Engineer: The target is a non-specific lipid-transfer protein from the walnut family, Juglandaceae: MERKTNLMAFGLMMMLLILSATTARADLCQDALKSLMPCFAFLTGFSPPPPNAGCCQGAQDVLNKATTSADRKALCVCFKNVIGQGGILPDRAEQLPELCNVKTPVPIRSDVDCDKL

The starting binder is a nanobody: EVQLLESGGGLVQPGGSLRLSCAASGFTYGYTWMSWVRQAPGKGPEWVSGIDDEKGKTYYARSVEGRFTISRDNSKNTLYLQMNSLRAEDTAVYYCAKFQLPRVGGPVILRVHRGQGTLVTVSS

Predicted starting complex, target first:
């Protein structure tokens, strides 16, 4: 089974990655992704585990902003779309909350049903 | 298209200093995050430092905290890594990366750019 995680192959695939996101709360999605920008080196495989401190602080900031069920559904759709476009390692996305000690009610996977949250 | 070029590597004695540069060419827009990662011979990559474009907050790996300083000169579109008190274990190829999140409406676009690296050798 071919691994898609080596640094060189990942760097080439990531140079022109276009991500489409359709969310009910586009402003919330954009703000969350800004807070998570320090995570992308970890999430794309450019750097190894563990996520850096800026990433983990950003993850906590996103959780603190997601105070309603509607917020959590919007972020679920946002993250699902970003992960589904490729370039982000799904295993790392799933591991991020545990590695940062952030407890989230939102599963971080591309196969989640966001309407059932 | 953005291209990143690292420079400033070389041979330096333990305790010495080097400043690495990562010059970006091309047009840059939106929110960005820039980072340094290093890879020592025969080892996996290690994250070194990062800087938040919008807030200017800096982050460091514990192994370099207090010795390395990341900075950015937006007028020159250049990222720097000042490395002081260098040790043999700092020997590695140093890479920079730039992650962009455009601010325009419509689809969210994550763009990643990385350089080819610059070699730092710390040896007596």
């Amino acid at each position: 089974m071919e691994r898609k995680t080596n640094l060189m192959a990942f760097g080439l695939m990531m140079m022109l990655l276009i991500l489409s996101a359709t969310t009910a709360r586009a402003d919330l999605c954009q703000d969350a992704l800004k807070s998570l920008m320090p995570c992308f080196a970890f999430l794309t495989g450019f750097s190894p585990p563990p996520p850096n401190a800026g990433c983990c602080q950003g993850a906590q900031d996103v959780l603190n902003k997601a105070t309603t069920s509607a917020d959590r559904k919007a972020l679920c759709v946002c993250f699902k779309n970003v992960i589904g476009q490729g370039g982000i390692l799904p295993d790392r996305a799933e591991q991020l909350p545990e590695l940062c000690n952030v407890k989230t009610p939102v599963p971080i996977r591309s196969d989640v049903d966001c309407d059932k949250l | 298209e953005v291209q990143l070029l690292e420079s400033g590597g070389g041979l330096v004695q333990p305790g010495g200093s080097l400043r690495l540069s990562c010059a970006a060419s091309g047009f840059t827009y939106g929110y960005t995050w820039m980072s340094w990662v290093r890879q020592a011979p025969g080892k996996g990559p290690e994250w070194v430092s990062g800087i938040d474009d919008e807030k200017g907050k800096t982050y460091y790996a514990r192994s370099v905290e207090g010795r390395f300083t990341i900075s950015r000169d937006n007028s020159k579109n250049t990222l720097y890594l000042q490395m002081n008190s260098l040790r043999a274990e700092d020997t590695a190829v140093y890479y920079c990366a730039k992650f962009q999140l455009p601010r325009v409406g419509g689809p969210v676009i994550l763009r990643v750019h990385r350089g080819q690296g610059t070699l730092v050798t710390v040896s007596s």

How does it sit?

Analyst: All structures and binding outcomes here are predicted, not measured. Numbering runs sequentially along each chain, not by an antibody scheme. The binder's CDR3 covers a largely hydrophobic helical surface around target Leu33, Met37 and Phe40, while CDR1 meets target Lys34, Met37 and Pro38. Binder Val37, Ala97 and Arg114 gather around Phe46 in a target loop.

Engineer: Binder Glu54, in CDR2, forms a salt bridge with target Lys34. Does glutamine in place of Glu54 favour binding or disfavour it?

Analyst: Neither, the predictions suggest. The pose shifts and the neutral glutamine only grazes that lysine, so the salt bridge seems dispensable.

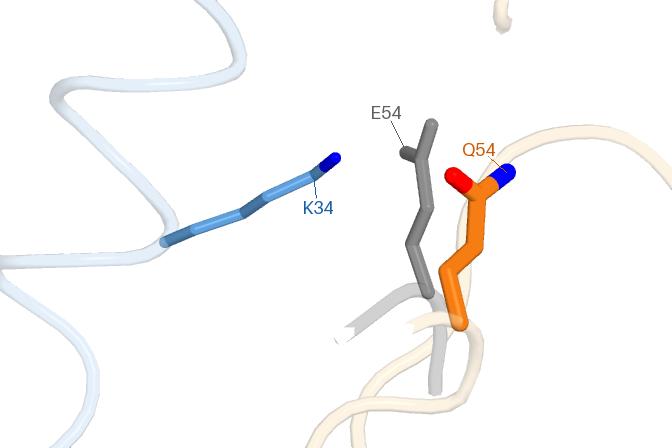
Glutamine in place of Glu54 near target Lys34, with the old binder laid onto the new pose, the old side chain gray, the new orange and target residues blue. These views use one predicted model apiece and draw its polar contacts as dashes; a bond that most other predictions lack is treated as absent in the text.

Engineer: In CDR3, Arg103 brushes target Gln30 and Val112 has no regular partner. How do threonine in place of Arg103 and phenylalanine in place of Val112 change affinity?

Analyst: Predicted affinity stays about level. Phe112 reaches target Phe46, but contacts elsewhere are both gained and lost, perhaps cancelling out. The start remains the running best.

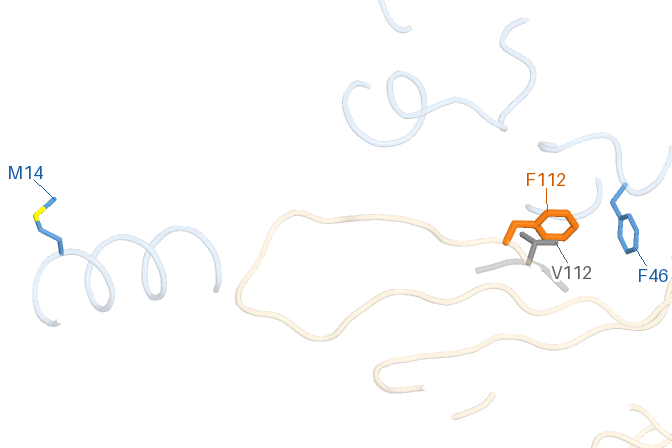
Phenylalanine in place of Val112, with target Met14 and Phe46.

Engineer: Tyr31, in CDR1, rests against target Lys34. Tell me whether aspartate in place of Tyr31 affects binding.

Analyst: It seems to: predicted binding weakens, and the mutant cannot be placed reliably. A ring lying along the lysine's hydrocarbon stem may be worth more than an opposite charge.

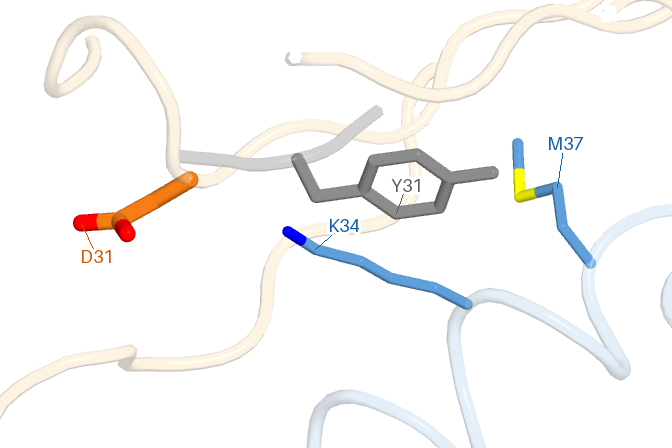
Aspartate in place of Tyr31, with target Lys34 and Met37.

Engineer: Trp33, also in CDR1, covers target Met37 and Pro38. Would you expect phenylalanine in place of Trp33 to destabilise the complex?

Analyst: No, it is predicted to be stabilised, and this becomes the running best. Phe33 keeps the same partners, and binder Tyr31 now reaches target Gln30. The smaller ring may let CDR1 settle more comfortably.

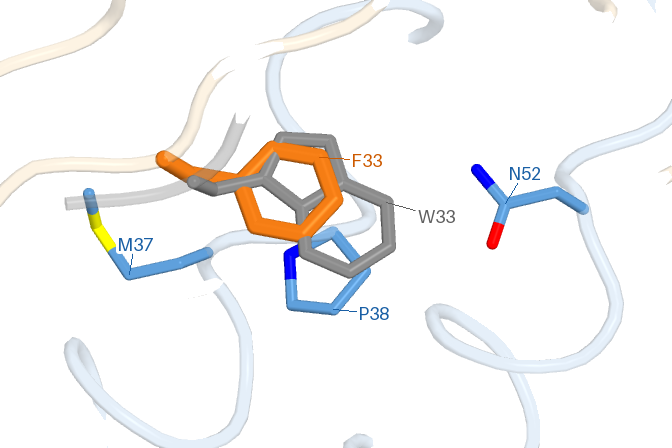
Phenylalanine in place of Trp33, with target Met37, Pro38 and Asn52.

Engineer: Leu101, in CDR3, touches target Leu33 and Phe40 and shares target Met37 with binder Phe33. Do glutamine in place of Phe33 and tyrosine in place of Leu101 favour binding or disfavour it?

Analyst: They strongly disfavour it in the prediction, leaving no dependable arrangement. Polarity on a greasy surface or crowding by tyrosine could be responsible.

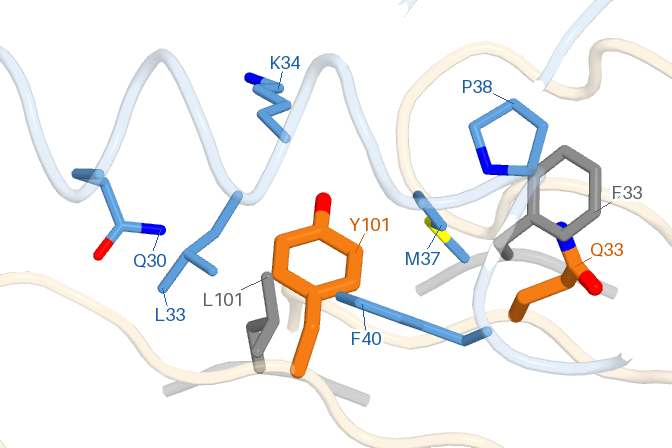
Glutamine in place of Phe33 and tyrosine in place of Leu101, with target Leu33, Met37, Pro38 and Phe40.

Engineer: In CDR3, Phe99 meets target Phe40, Ala41 and Phe46, and Leu110 meets target Phe40 and Ile88. How do arginine in place of Phe99 and phenylalanine in place of Leu110 change affinity?

Analyst: They are predicted to lower it sharply, and the binder's position becomes uncertain. Burying a charge among nonpolar residues is probably costly, though the larger ring might also clash.

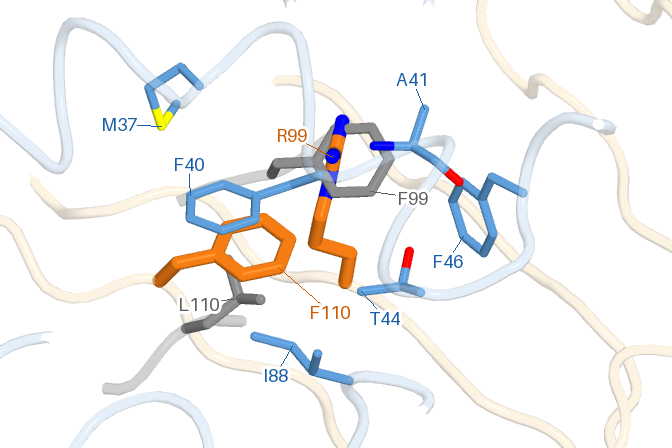
Arginine in place of Phe99 and phenylalanine in place of Leu110, with target Phe40, Ala41, Phe46 and Ile88.

Engineer: Neither Lys55 in CDR2 nor Pro107 in CDR3 consistently touches the target. Tell me whether threonine in place of Lys55 and isoleucine in place of Pro107 affect binding.

Analyst: They seem to: predicted binding improves, and both join the running best. Neither new residue makes lasting contact, but target Gln30 now hydrogen-bonds with binder Arg103 and the Leu101 backbone instead of the Pro102 backbone. Removing proline's constraint may let CDR3 rearrange, though neither substitution is tested alone.

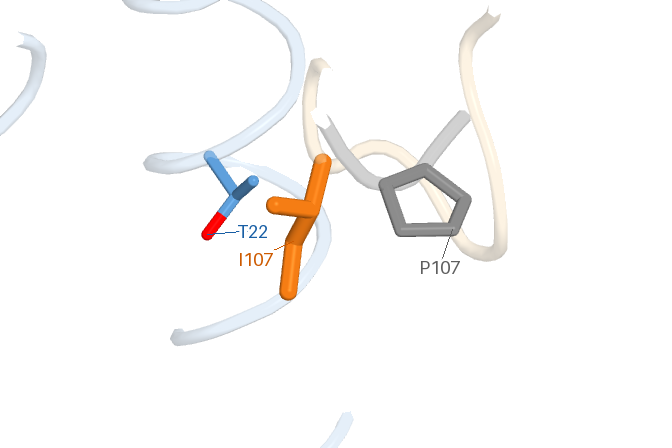
Isoleucine in place of Pro107, with target Thr22.

Engineer: Ile109, in CDR3, leans on target Gln85. Would you expect tryptophan in place of Ile109 to destabilise the complex?

Analyst: No, modelled stability stays about the same. Tryptophan meets the same glutamine, suggesting room for extra bulk but no reward for it. Isoleucine stays.

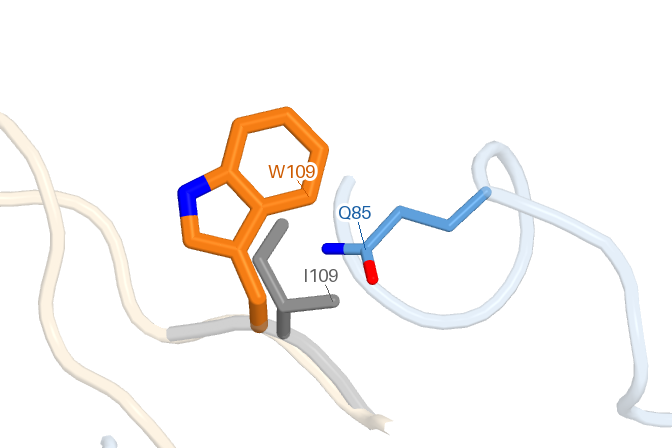
Tryptophan in place of Ile109, with target Gln85.

Engineer: Binder Arg103 now lies against target Ala26, hydrogen-bonds to its backbone and to target Gln30, and forms a salt bridge with target Asp27. Binder Thr55 has no regular partner. Do glycine in place of Thr55 and lysine in place of Arg103 favour binding or disfavour it?

Analyst: Neither, by prediction. Lys103 merely skims target Gln30, so arginine's polar network may add little, perhaps because water competes for those groups.

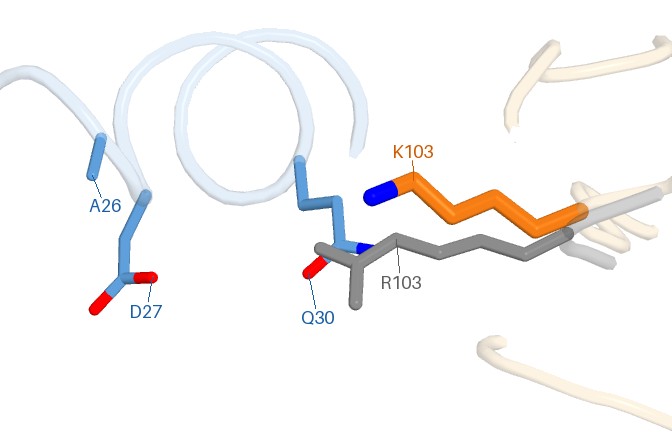
Lysine in place of Arg103, with target Ala26, Asp27 and Gln30.

Engineer: Binder Phe33 still covers target Met37 and Pro38. How does methionine in place of Phe33 change affinity?

Analyst: Expected affinity falls steeply. Methionine keeps target Met37 but loses Pro38, while the binder's framework picks up contacts with target Ala41 and Phe46. Hydrophobicity alone seems insufficient: the proline probably needs a flat aromatic face against it.

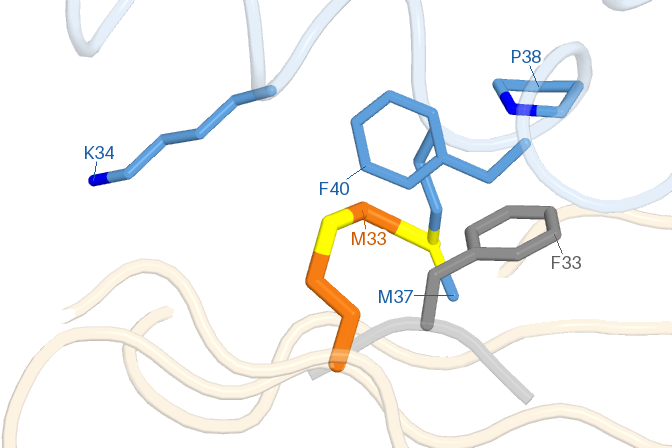
Methionine in place of Phe33, with target Met37 and Pro38.

Engineer: Thr32, in CDR1, grazes target Met37. Binder Leu110 contacts target Phe40 and Ile88, with a backbone hydrogen bond to target Gln85. Tell me whether serine in place of Thr32 and threonine in place of Leu110 affect binding.

Analyst: They appear to: computed binding weakens. Neither new residue holds on to the target. Threonine is plausibly too short and polar for leucine's niche, though serine may contribute.

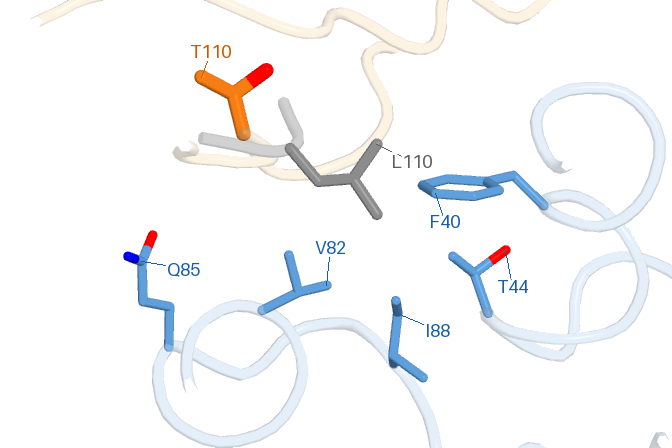
Threonine in place of Leu110, with target Phe40, Gln85 and Ile88.

Engineer: Binder Phe33 sits on target Met37 and Pro38, and binder Phe99 on target Phe40 and Ala41. Would you expect threonine in place of Phe33 and valine in place of Phe99 to destabilise the complex?

Analyst: Yes, severe destabilisation is predicted, with no trustworthy placement. These short, branched side chains probably cannot cover what the rings do, though their separate effects are unknown.

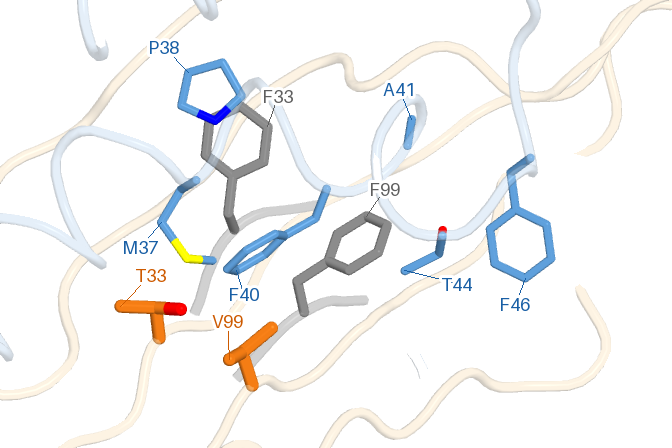
Threonine in place of Phe33 and valine in place of Phe99, with target Met37, Pro38, Phe40 and Ala41.

Engineer: In CDR3, Ala97 touches target Phe46. Leu101 spans target Leu33, Lys34, Met37 and Phe40, its backbone bonded to target Gln30. Do leucine in place of Ala97 and glutamine in place of Leu101 favour binding or disfavour it?

Analyst: They are predicted to disfavour it. Gln101 retains only target Leu33 and Met37. Leu97 still meets target Phe46, but binder Val37 and Tyr95 lose it. Crowding there, or an amide on the hydrophobic helix face, could explain the decline.

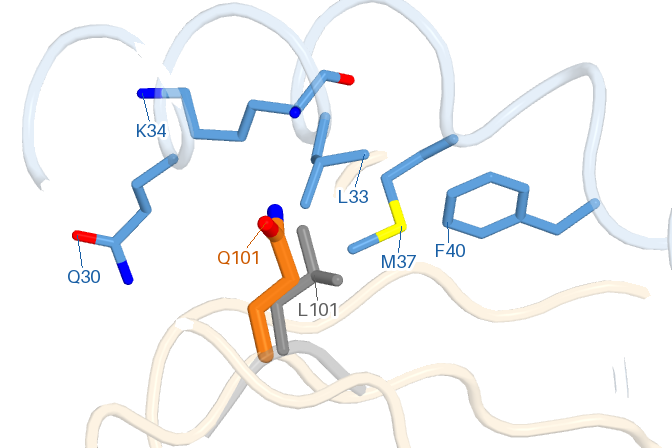
Glutamine in place of Leu101, with target Gln30, Leu33, Lys34, Met37 and Phe40.

Engineer: Binder Thr55 remains without a partner, and Arg103 engages target Ala26, Asp27 and Gln30. How do lysine in place of Thr55 and lysine in place of Arg103 change affinity?

Analyst: They are expected to leave it about unchanged, so neither is kept. Lys103 only brushes target Ala26 and Gln30, and binder Phe99 regains target Phe46. Position 55 seems tolerant, hinting that Ile107 underlies the earlier gain.

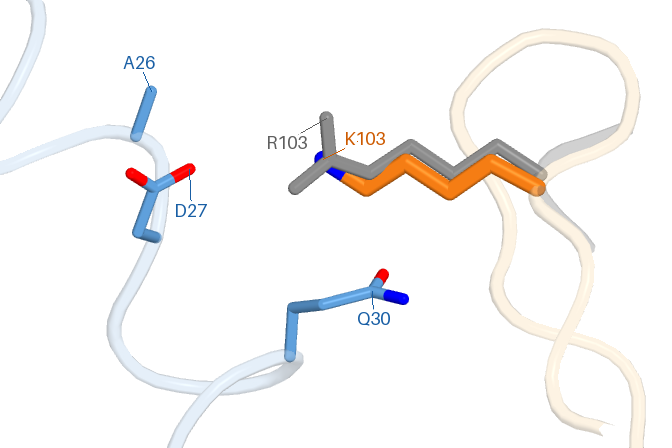
Lysine in place of Arg103, with target Ala26, Asp27 and Gln30.

Engineer: Binder Leu101 lies along the target helix from Gln30 to Phe40, beside Arg103's polar network. Tell me whether isoleucine in place of Leu101 and isoleucine in place of Arg103 affect binding.

Analyst: They seem to: modelled binding improves, giving a new running best. Ile101 keeps the backbone hydrogen bond and trades packing against target Phe40 for Gln30. Ile103 rests on target Ala26 and Gln30 without arginine's polar bonds, and binder Leu110 gains target Val82. Close nonpolar packing may suit this stretch, but the credit belongs to the pair.

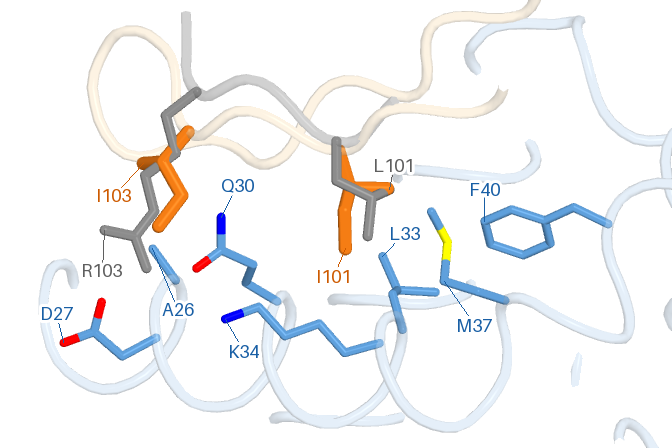
Isoleucine in place of both Leu101 and Arg103, with target Ala26, Gln30, Leu33 and Met37.

Engineer: Binder Ile109 now has only glancing contact with target Gln85. Would you expect glycine in place of Ile109 to destabilise the complex?

Analyst: Yes, the predicted loss is large. Glycine also grazes that glutamine, so local contacts don't explain it. Further off, binder Ile101 loses target Gln30 and binder Ile103 loses target Ala26. Since tryptophan is tolerated here, glycine's flexibility may be unsettling CDR3.

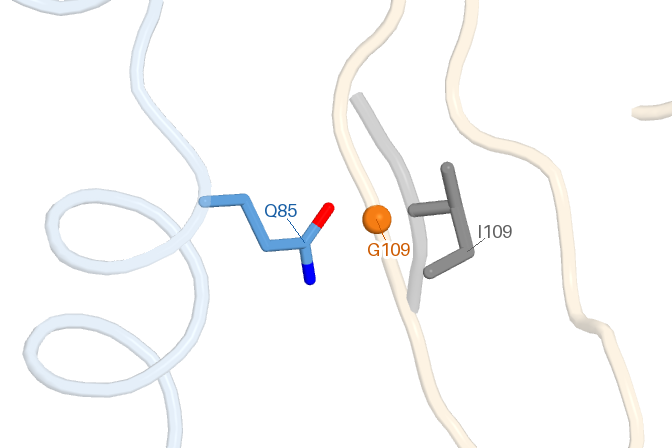
Glycine in place of Ile109, with target Gln85.

Engineer: Binder Ile101 contacts target Gln30, Leu33, Lys34 and Met37, and binder Ile103 contacts target Ala26 and Gln30. Do leucine in place of Ile101 and lysine in place of Ile103 favour binding or disfavour it?

Analyst: They disfavour it, according to the prediction. Leu101 shifts its packing from target Gln30 back to Phe40. Lys103 forms a salt bridge with target Asp27 but leaves Ala26. The charge pair apparently cannot replace the isoleucines' combined fit.

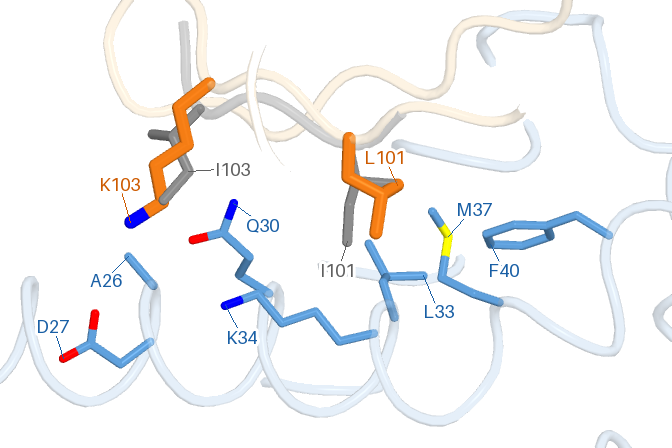
Leucine in place of Ile101 and lysine in place of Ile103, with target Ala26, Asp27, Gln30 and Phe40.

Engineer: Which design ranks best overall?

Analyst: The one carrying Phe33, Thr55, Ile101, Ile103 and Ile107, predicted to bind far better than the start: EVQLLESGGGLVQPGGSLRLSCAASGFTYGYTFMSWVRQAPGKGPEWVSGIDDETGKTYYARSVEGRFTISRDNSKNTLYLQMNSLRAEDTAVYYCAKFQIPIVGGIVILRVHRGQGTLVTVSS

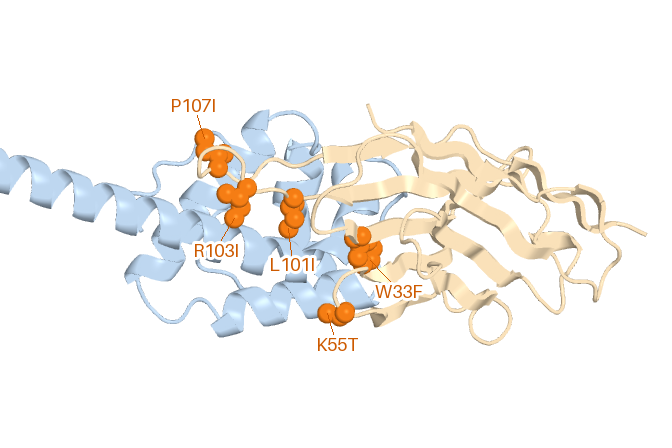
The final complex, with the target pale blue, the binder pale orange and side chains differing from the start as orange spheres.

Engineer: What does this target want from a binder?

Analyst: The predictions favour well-fitted hydrophobic cover. The clearest preference is an aromatic ring at binder position 33, phenylalanine above tryptophan, over target Met37 and Pro38, with binder Tyr31 beside target Lys34. Paired substitutions support Phe99 and Leu110 around target Phe40, isoleucines at 101 and 103 along the target helix from Ala26 to Met37, and a small Ala97 beside target Phe46. Binder Ile107 and a substantial side chain at 109 may help by shaping CDR3.

They argue against aspartate at binder position 31, methionine at 33 and glycine at 109 and, less directly, against polar or undersized side chains at 33, 99, 101 and 110. Salt bridges to target Asp27 and Lys34 seem to add little to predicted binding.